The target is Immunity protein Imm1.

Target sequence: MGSIEYRDALKAVLDAESQTLTARLSVLHSAAAVGADGVLIEVFVDQDAEGPFGVWARFEGADAFSLDRQLGDDRELFAVIWGEEGWEPAVPSRPSDWSRAHLADVIVEVVAEWINPLIPPGSPDLRWEVGTSDGARDPIRVGPHDD

Starting minibinder sequence: SHPSKSVQRKLQKLWVKPHDIKNEAKDILKGDSEEKKKEAIQIYLKSKDIYEKSYALVKATPSKPESQKKLDKILDVQLKAINELADKIEELGQ

A model of the two together, with the target as the first chain:
Amino acid sequence: MGSIEYRDALKAVLDAESQTLTARLSVLHSAAAVGADGVLIEVFVDQDAEGPFGVWARFEGADAFSLDRQLGDDRELFAVIWGEEGWEPAVPSRPSDWSRAHLADVIVEVVAEWINPLIPPGSPDLRWEVGTSDGARDPIRVGPHDD
Amino acid sequence: SHPSKSVQRKLQKLWVKPHDIKNEAKDILKGDSEEKKKEAIQIYLKSKDIYEKSYALVKATPSKPESQKKLDKILDVQLKAINELADKIEELGQ
Repeated sequence: MGSIEYRDALKAVLDAESQTLTARLSVLHSAAAVGADGVLIEVFVDQDAEGPFGVWARFEGADAFSLDRQLGDDRELFAVIWGEEGWEPAVPSRPSDWSRAHLADVIVEVVAEWINPLIPPGSPDLRWEVGTSDGARDPIRVGPHDD
Repeated sequence: SHPSKSVQRKLQKLWVKPHDIKNEAKDILKGDSEEKKKEAIQIYLKSKDIYEKSYALVKATPSKPESQKKLDKILDVQLKAINELADKIEELGQ
């Protein structure tokens, strides 16, 4: 599977989850607006790098760790499980010629594309970013901003 | 087949929680003092304990041979994380 085909397939899977994402982003936005400097959306690629990944938010700022604990599972934005018929949702498999690092980079880019138009407006000091859980790349800024 | 959906969801959450705790310790260490090192050690110990509990849960989970391959990979990653945390704690305590 080529890069464009992978990205289109993954985006289609993520788009089916957009209503759930929008609801979760609204909860995160409300908490962050009064207690955080930013929200970092982190991609967790499964250990075997076969395709599945998770997406979780964490807060940044002085009260960030308290907010993380308060929100708990409300910070989960996407998950893949193994069902009877395969992965649920059915994300594309890693192309065989991709490294784990390249897979993670592509997932972050597609997740950023997915999330970007769904970030709530109205908190100009609040910074939203998408990155890897291990920090191996510079995060992608998302949401309304002057860039 | 695979572990139940409930067990899979629990394992996913046990993966994220020690990540959050490790990030808290890294932030504390930016303070670069002996008091901050002692505080970070306690937080790393908490993260290590969570990984150890996750390891025990995975080890105790019955599975078919096909699922055991995936569970074995999870166990290997958890054991590596436990050992890395132990090394970091020892390093900071020196």

Every structure and binding outcome here is computed, and none has been measured.

## Mutant 1: p.His19Asn

Binder His19, in helix 1, hydrogen-bonds to target Glu42 and rests against Phe44 and Ser133. With asparagine there, predicted affinity is lower, so the starting design remains the parent, the best design so far and the basis for the next mutant. No reliable bound structure emerges, though the smaller side chain may cover less of the target.

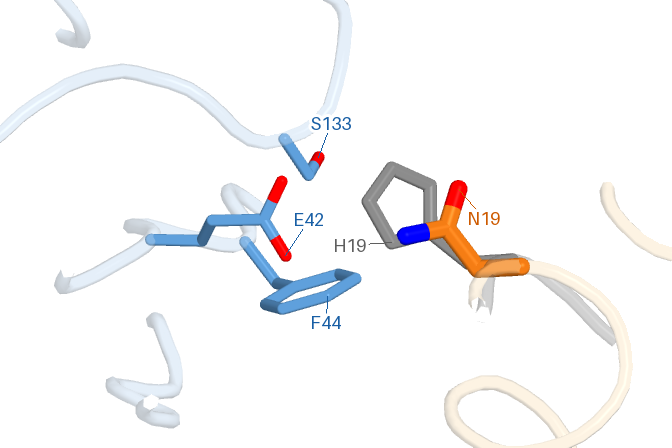
Replacement p.His19Asn beside target Glu42, Phe44 and Ser133, with the old side chain gray, the new one orange and target residues blue. Here and below, any dashes link polar atoms that lie close in one sampled model; the text goes by what most predictions agree on, which may be fewer bonds.

## Mutant 2: p.Arg9Leu

Binder Arg9, also in helix 1, forms a salt bridge with target Glu76 and touches Ile81. The leucine mutant is predicted to bind more weakly and is dropped. Its placement is uncertain, but a side chain with no polar group could not partner Glu76.

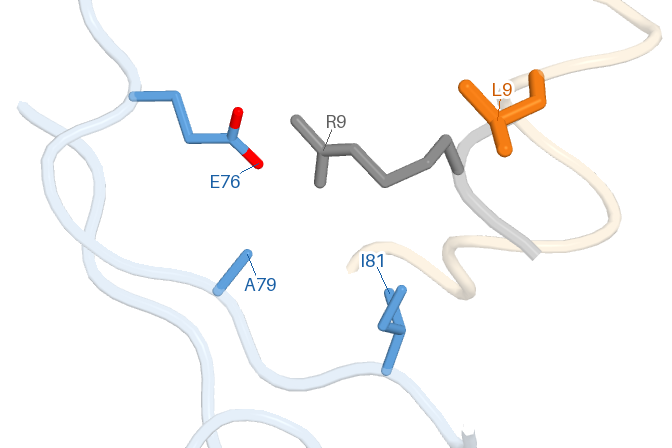
Replacement p.Arg9Leu, overlaid on the parent's pose, near target Glu76, Ala79 and Ile81.

## Mutant 3: p.Arg9Tyr

Tyrosine now replaces the same arginine beside target Glu76 and Ile81. Predicted affinity is about the same, and the parent stays. Tyr9 hydrogen-bonds to target Glu76 and lies against Ala79 and Ile81, while binder Lys13 gains a salt bridge to Glu76. Contacts lost by binder Gln8, Glu24 and Asp27 may offset these gains.

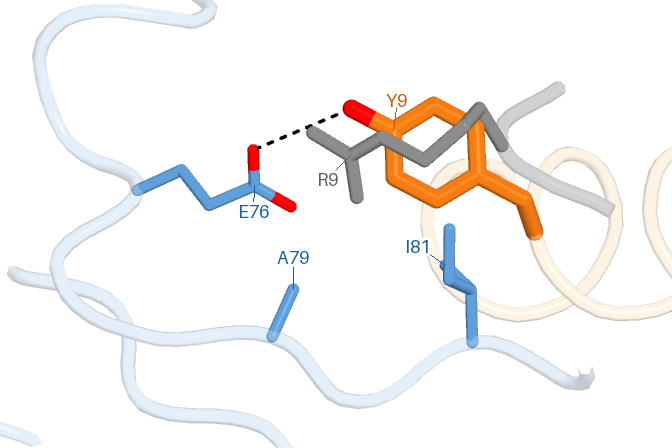
Replacement p.Arg9Tyr with target Glu76, Ala79 and Ile81.

## Mutant 4: p.Asn23Asp/p.Asp27Gly/p.Val77Thr

In helix 1, Asn23 grazes target Arg58 and Phe65, and Asp27 leans on Phe65; in helix 3, Val77 meets target Gln47. Predicted affinity is lower, and the mutant is discarded. Its contacts cannot be read reliably. Glycine may loosen the helix, but no replacement is tested alone.

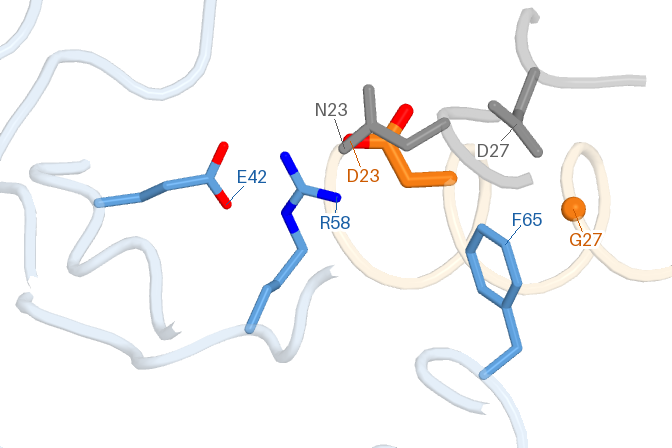
Replacements p.Asn23Asp/p.Asp27Gly near target Glu42, Arg58 and Phe65.

## Mutant 5: p.His2Trp/p.His19Phe/p.Asp20Arg

Binder His2, in a loop, touches target Trp82, His19 bonds to target Glu42, and Asp20 pairs with target Arg75 close to Asp68. This mutant is predicted to bind more weakly than the parent, which is kept. No dependable complex results. Phenylalanine cannot supply the hydrogen bond, and Arg20 might repel Arg75.

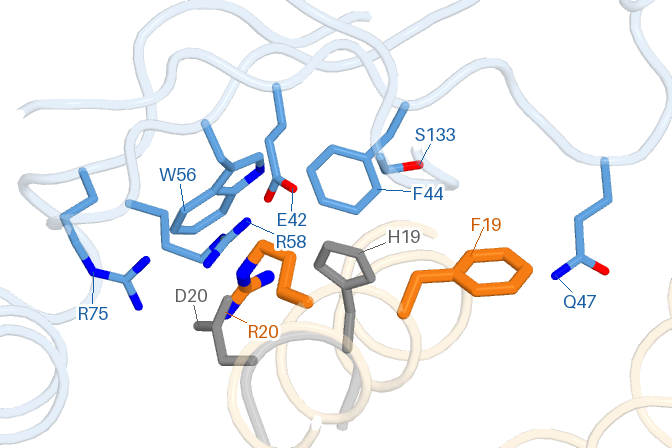
Replacements p.His19Phe/p.Asp20Arg among target residues including Glu42, Phe44 and Arg75.

## Mutant 6: p.Lys5Leu/p.Arg9Met/p.Lys70Arg

All three binder residues form salt bridges with the target: Lys5 with Glu88, Arg9 with Glu76, and Lys70, in helix 3, with Asp46 and Asp48. Predicted affinity is lower, so the parent stands. The binding mode is unresolved, but removing positive charges opposite acidic residues is a plausible cost.

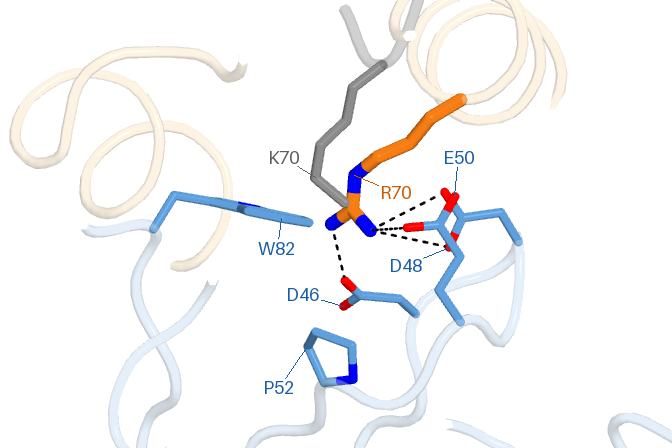
Replacement p.Lys70Arg near target Asp46, Asp48 and Trp82.

## Mutant 7: p.Gln12Met/p.Trp15Arg/p.Asn23His

Along helix 1, Gln12 hydrogen-bonds to the backbone of target Val80, Trp15 lies against target Asp46 and Gln47, and Asn23 only brushes target Arg58 and Phe65. Predicted affinity is much higher, and this mutant becomes the parent.

Met12 settles against target Phe44, Gly54 and Trp56, a strand surface suited to a flexible hydrophobic side chain. Arg15 touches target Phe44 and Gln47 and bonds to the Val45 backbone, despite the nearby positive charge of Arg100. His23 rests on target Arg58 and hydrogen-bonds to it, and binder Ile74 reaches Gln47. Any of the three replacements could contribute.

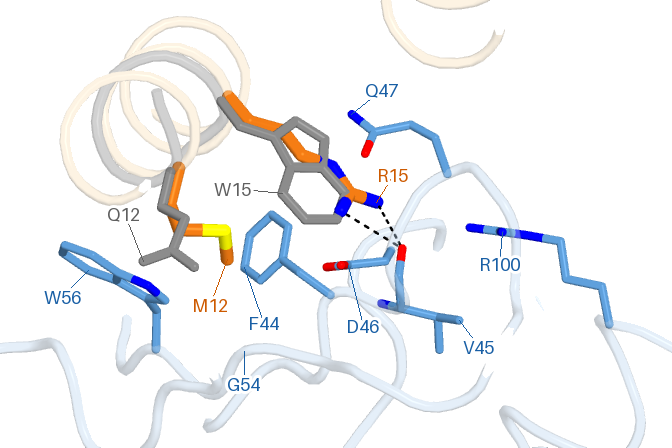
Replacements p.Gln12Met/p.Trp15Arg with target Phe44, Val45, Gln47, Trp56 and Arg100.

## Mutant 8: p.Lys13Trp/p.Asp27Leu/p.Lys73Gln

Binder Lys13 lies on target Trp56 and pairs with Asp73. Binder Asp27 touches target Phe65, and binder Lys73 meets target Gln47 and Asp48. The mutant is predicted to bind much more weakly and is set aside. It has no trustworthy placement; tryptophan would forfeit the salt bridge and might crowd Trp56.

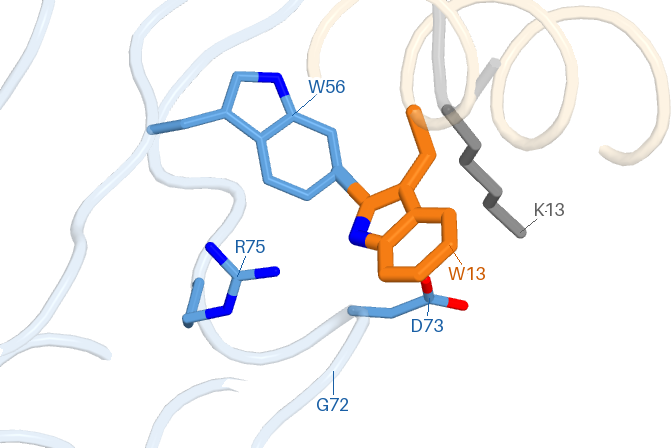
Replacement p.Lys13Trp beside target Trp56, Asp73 and Arg75.

## Mutant 9: p.Arg9Tyr/p.Arg15His/p.Lys70Asn

Binder Arg9 pairs with target Glu76, Arg15 bonds to the target's Val45 backbone, and Lys70 bridges target Asp46 and Asp48. Predicted affinity is far lower, leaving the parent in place. The new contacts are uncertain. Since Tyr9 alone is tolerated in the starting design, suspicion falls on the shorter side chains at 15 and 70, or on the combined loss of charge.

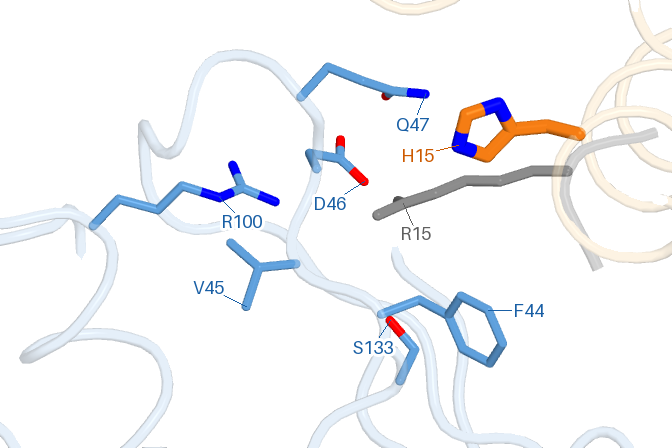
Replacement p.Arg15His, overlaid on the parent's pose, near target Phe44, Val45 and Gln47.

## Mutant 10: p.Asp20Asn/p.Glu24Phe/p.Ile74Met

Binder Asp20 pairs with target Arg75 but sits near the acidic Glu42 and Asp68. Binder Glu24 touches target Phe65 and pairs with Arg69, while Ile74 meets target Gln47. Predicted affinity is essentially unchanged, and the parent is retained.

Asn20 hydrogen-bonds to Arg75 and touches target Arg58, Phe24 keeps the Phe65 contact, and Met74 has no lasting partner. Relief from charge repulsion may balance the lost salt bridges and packing.

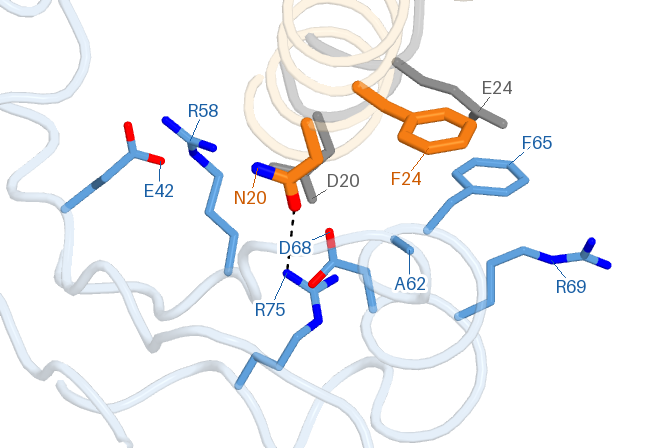
Replacements p.Asp20Asn/p.Glu24Phe with target Arg58, Phe65, Arg69 and Arg75.

## Mutant 11: p.His2Tyr/p.Arg9Ile/p.Arg15Ile

Binder His2 touches target Trp82, Arg9 pairs with target Glu76, and Arg15 engages target Phe44, Val45 and Gln47. Much weaker binding is predicted, and nothing is carried forward. The complex is poorly defined, but isoleucine side chains can make neither arginine's polar contacts, which may contribute.

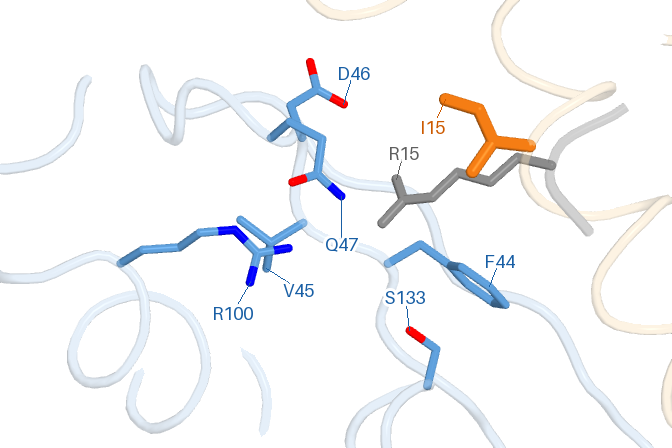
Replacement p.Arg15Ile near target Phe44, Val45 and Gln47.

## Mutant 12: p.Asn83Asp

Binder Asn83, in helix 3, has no persistent contact with the target. With aspartate, predicted affinity is higher, making this the new parent. Asp83 has no persistent contact in this model either, so the contacts do not explain the gain.

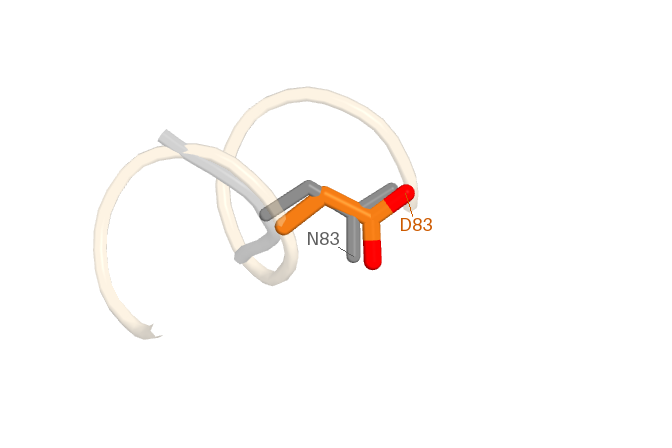
Replacement p.Asn83Asp, with no target residue near enough to draw.

## Mutant 13: p.Glu24Gln

Binder Glu24 rests on target Phe65 and forms a salt bridge with Arg69. The glutamine mutant is predicted to bind more weakly and is not kept. Gln24 still touches Phe65, but the salt bridge disappears, as does the hydrogen bond from binder His23 to target Arg58. These losses probably matter in this parent.

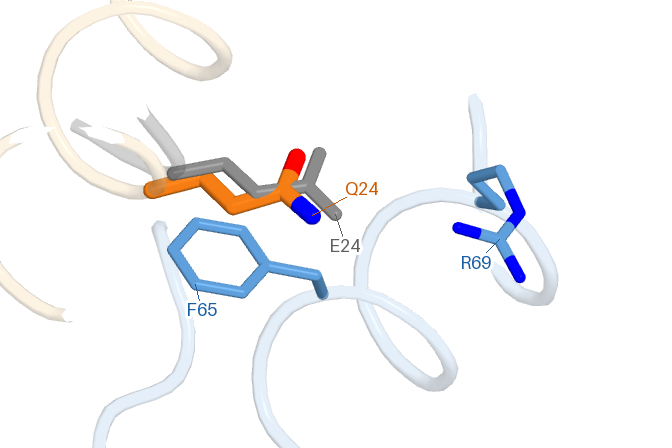
Replacement p.Glu24Gln beside target Phe65 and Arg69.

## Mutant 14: p.Arg9Phe/p.Arg15Tyr/p.Glu24Lys

Binder Arg9, Arg15 and Glu24 make polar contacts with target Glu76, Val45 and Arg69, respectively. Predicted affinity is much lower, so the parent continues. No convincing bound arrangement is found. Losing both arginines could be costly, and Lys24 might repel Arg69.

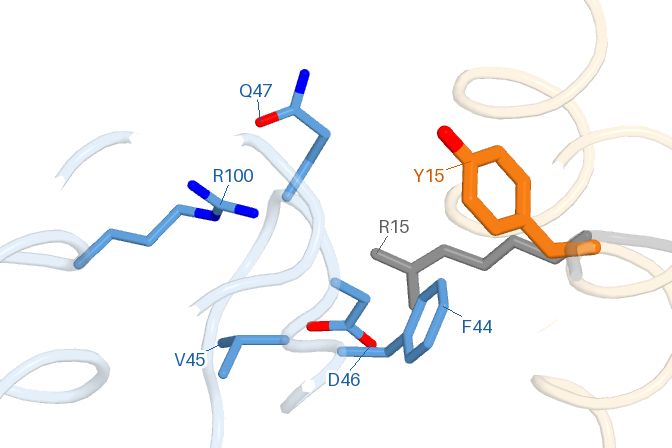
Replacement p.Arg15Tyr near target Phe44, Val45 and Arg100.

## Mutant 15: p.Pro18Lys/p.His19Asn/p.Glu24Gln

Binder Pro18 lies within helix 1 and has no regular target partner. His19 contacts target Glu42, Phe44 and Ser133, and Glu24 contacts target Phe65 and Arg69. The mutant is predicted to bind much more tightly and becomes the parent.

Lys18 also lacks a partner, Asn19 retains Glu42 and Phe44, and Gln24 retains Phe65. Binder Asp20 and Ile21 now reach Phe65 too, and His2 bonds to the backbone of target Gly83, although Arg9 loses its salt bridge.

Both p.His19Asn and p.Glu24Gln lower predicted affinity when made alone in earlier parents, which points toward position 18. Proline lacks the backbone NH that a helix uses for hydrogen bonding, so removing it may let helix 1 seat better. That remains an inference, because p.Pro18Lys is not isolated.

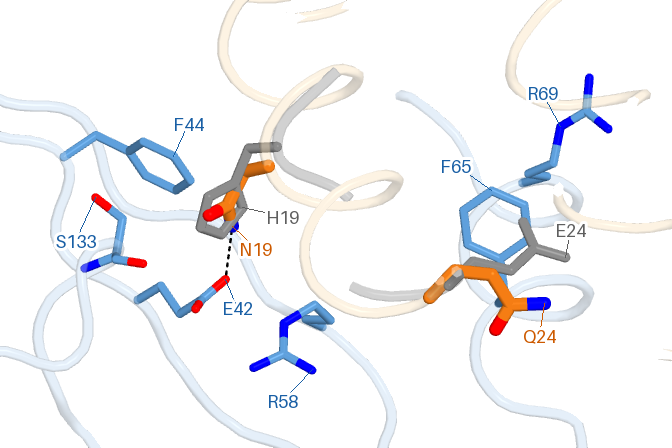
Replacements p.His19Asn/p.Glu24Gln with target Glu42, Phe44, Phe65 and Arg69.

## Mutant 16: p.Gln24His/p.Gln78Glu/p.Lys80Glu

Binder Gln24 touches target Phe65, whereas Gln78 and Lys80, in helix 3, make no stable target contact. Predicted affinity hardly moves, and the parent stays. His24 keeps the Phe65 contact and neither glutamate gains a partner, consistent with an undisturbed interface.

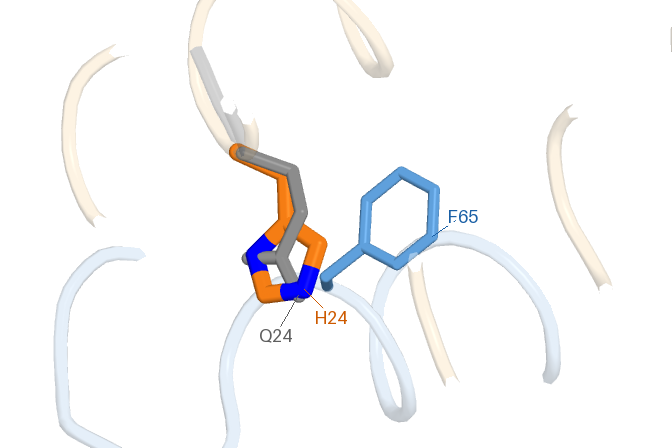
Replacement p.Gln24His beside target Phe65.

## Mutant 17: p.Arg9Leu/p.Lys22Ala/p.Glu90Lys

Binder Arg9 now only grazes target Ile81, and Lys22 skims target Ser133 and Asp134. Glu90, in helix 3, touches target Phe65, hydrogen-bonds to Ser66 and pairs with Arg69. Predicted affinity is far lower, and the mutant is dropped.

Leu9 rests on Ile81, but Ala22 and Lys90 hold no contacts. Binder Asp20 and Ile21 lose Phe65, and binder Tyr55 loses target Gln47, though Met12 and Lys70 regain contacts. Charge reversal opposite Arg69 is a likely cause, but the other replacements may share the cost.

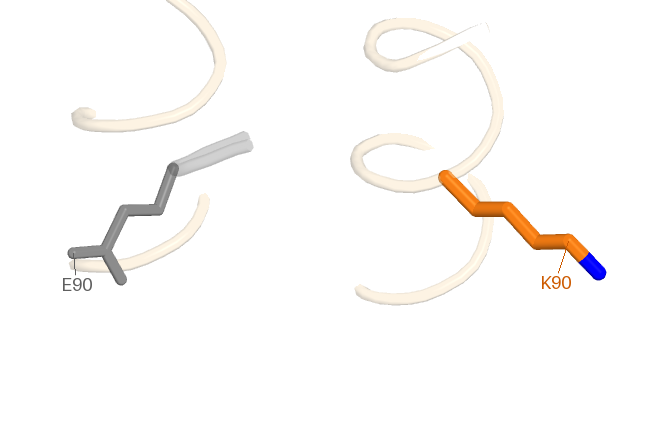
Replacement p.Glu90Lys, with the parent overlaid on the new pose and no target residue near enough to draw.

## What the predictions favor

Mutant 15 is the best design overall, with much higher predicted affinity than the start. It carries p.Gln12Met/p.Trp15Arg/p.Pro18Lys/p.His19Asn/p.Asn23His/p.Glu24Gln/p.Asn83Asp.

Final sequence: SHPSKSVQRKLMKLRVKKNDIKHQAKDILKGDSEEKKKEAIQIYLKSKDIYEKSYALVKATPSKPESQKKLDKILDVQLKAIDELADKIEELGQ

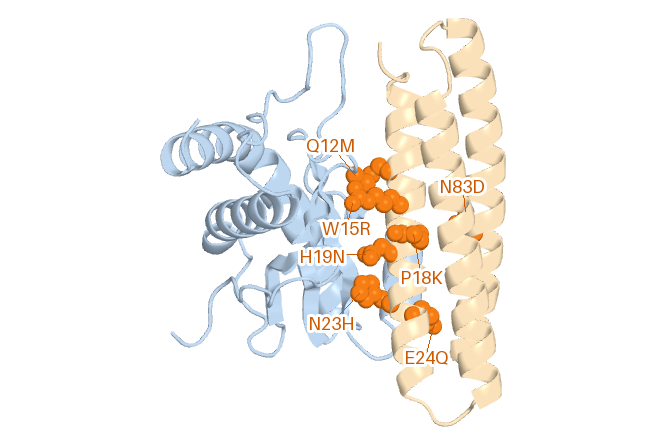
The final complex, with the target pale blue, the binder pale orange and side chains that differ from the start as orange spheres.

The predictions favor a first helix that lays hydrophobic Met12 and Val16 on the target's aromatic Phe44 and Trp56 patch. Polar binder residues surround it: Lys13 pairs with target Asp73 and Asp20 with target Arg75, while Arg15, Asn19 and His23 hydrogen-bond to the target's Val45 backbone, Glu42 and Arg58, respectively. Binder His2, Lys5 and Gln8 hold the target loop around Ile81 and Trp82.

Target Phe65 gathers binder positions 20, 21, 24, 86, 89 and 90, and several kinds of side chain can touch it from 24. Nearby target Arg69 favors acidic partners, binder Asp87 and Glu90, and in the final model also bonds to the backbone of binder Asp83. From helix 2, Tyr51, Tyr55 and Lys59 engage the target's Gln47 and Asp48 loop.

The predictions argue against proline at 18, lysine at 90, tryptophan at 13 and giving up Arg15, although each warning rests on combined replacements. They also disfavor a purely hydrophobic residue at 9. Above all, they favor judging replacements in context: Asn19 and Gln24 each lower predicted affinity alone, yet both belong to the best design.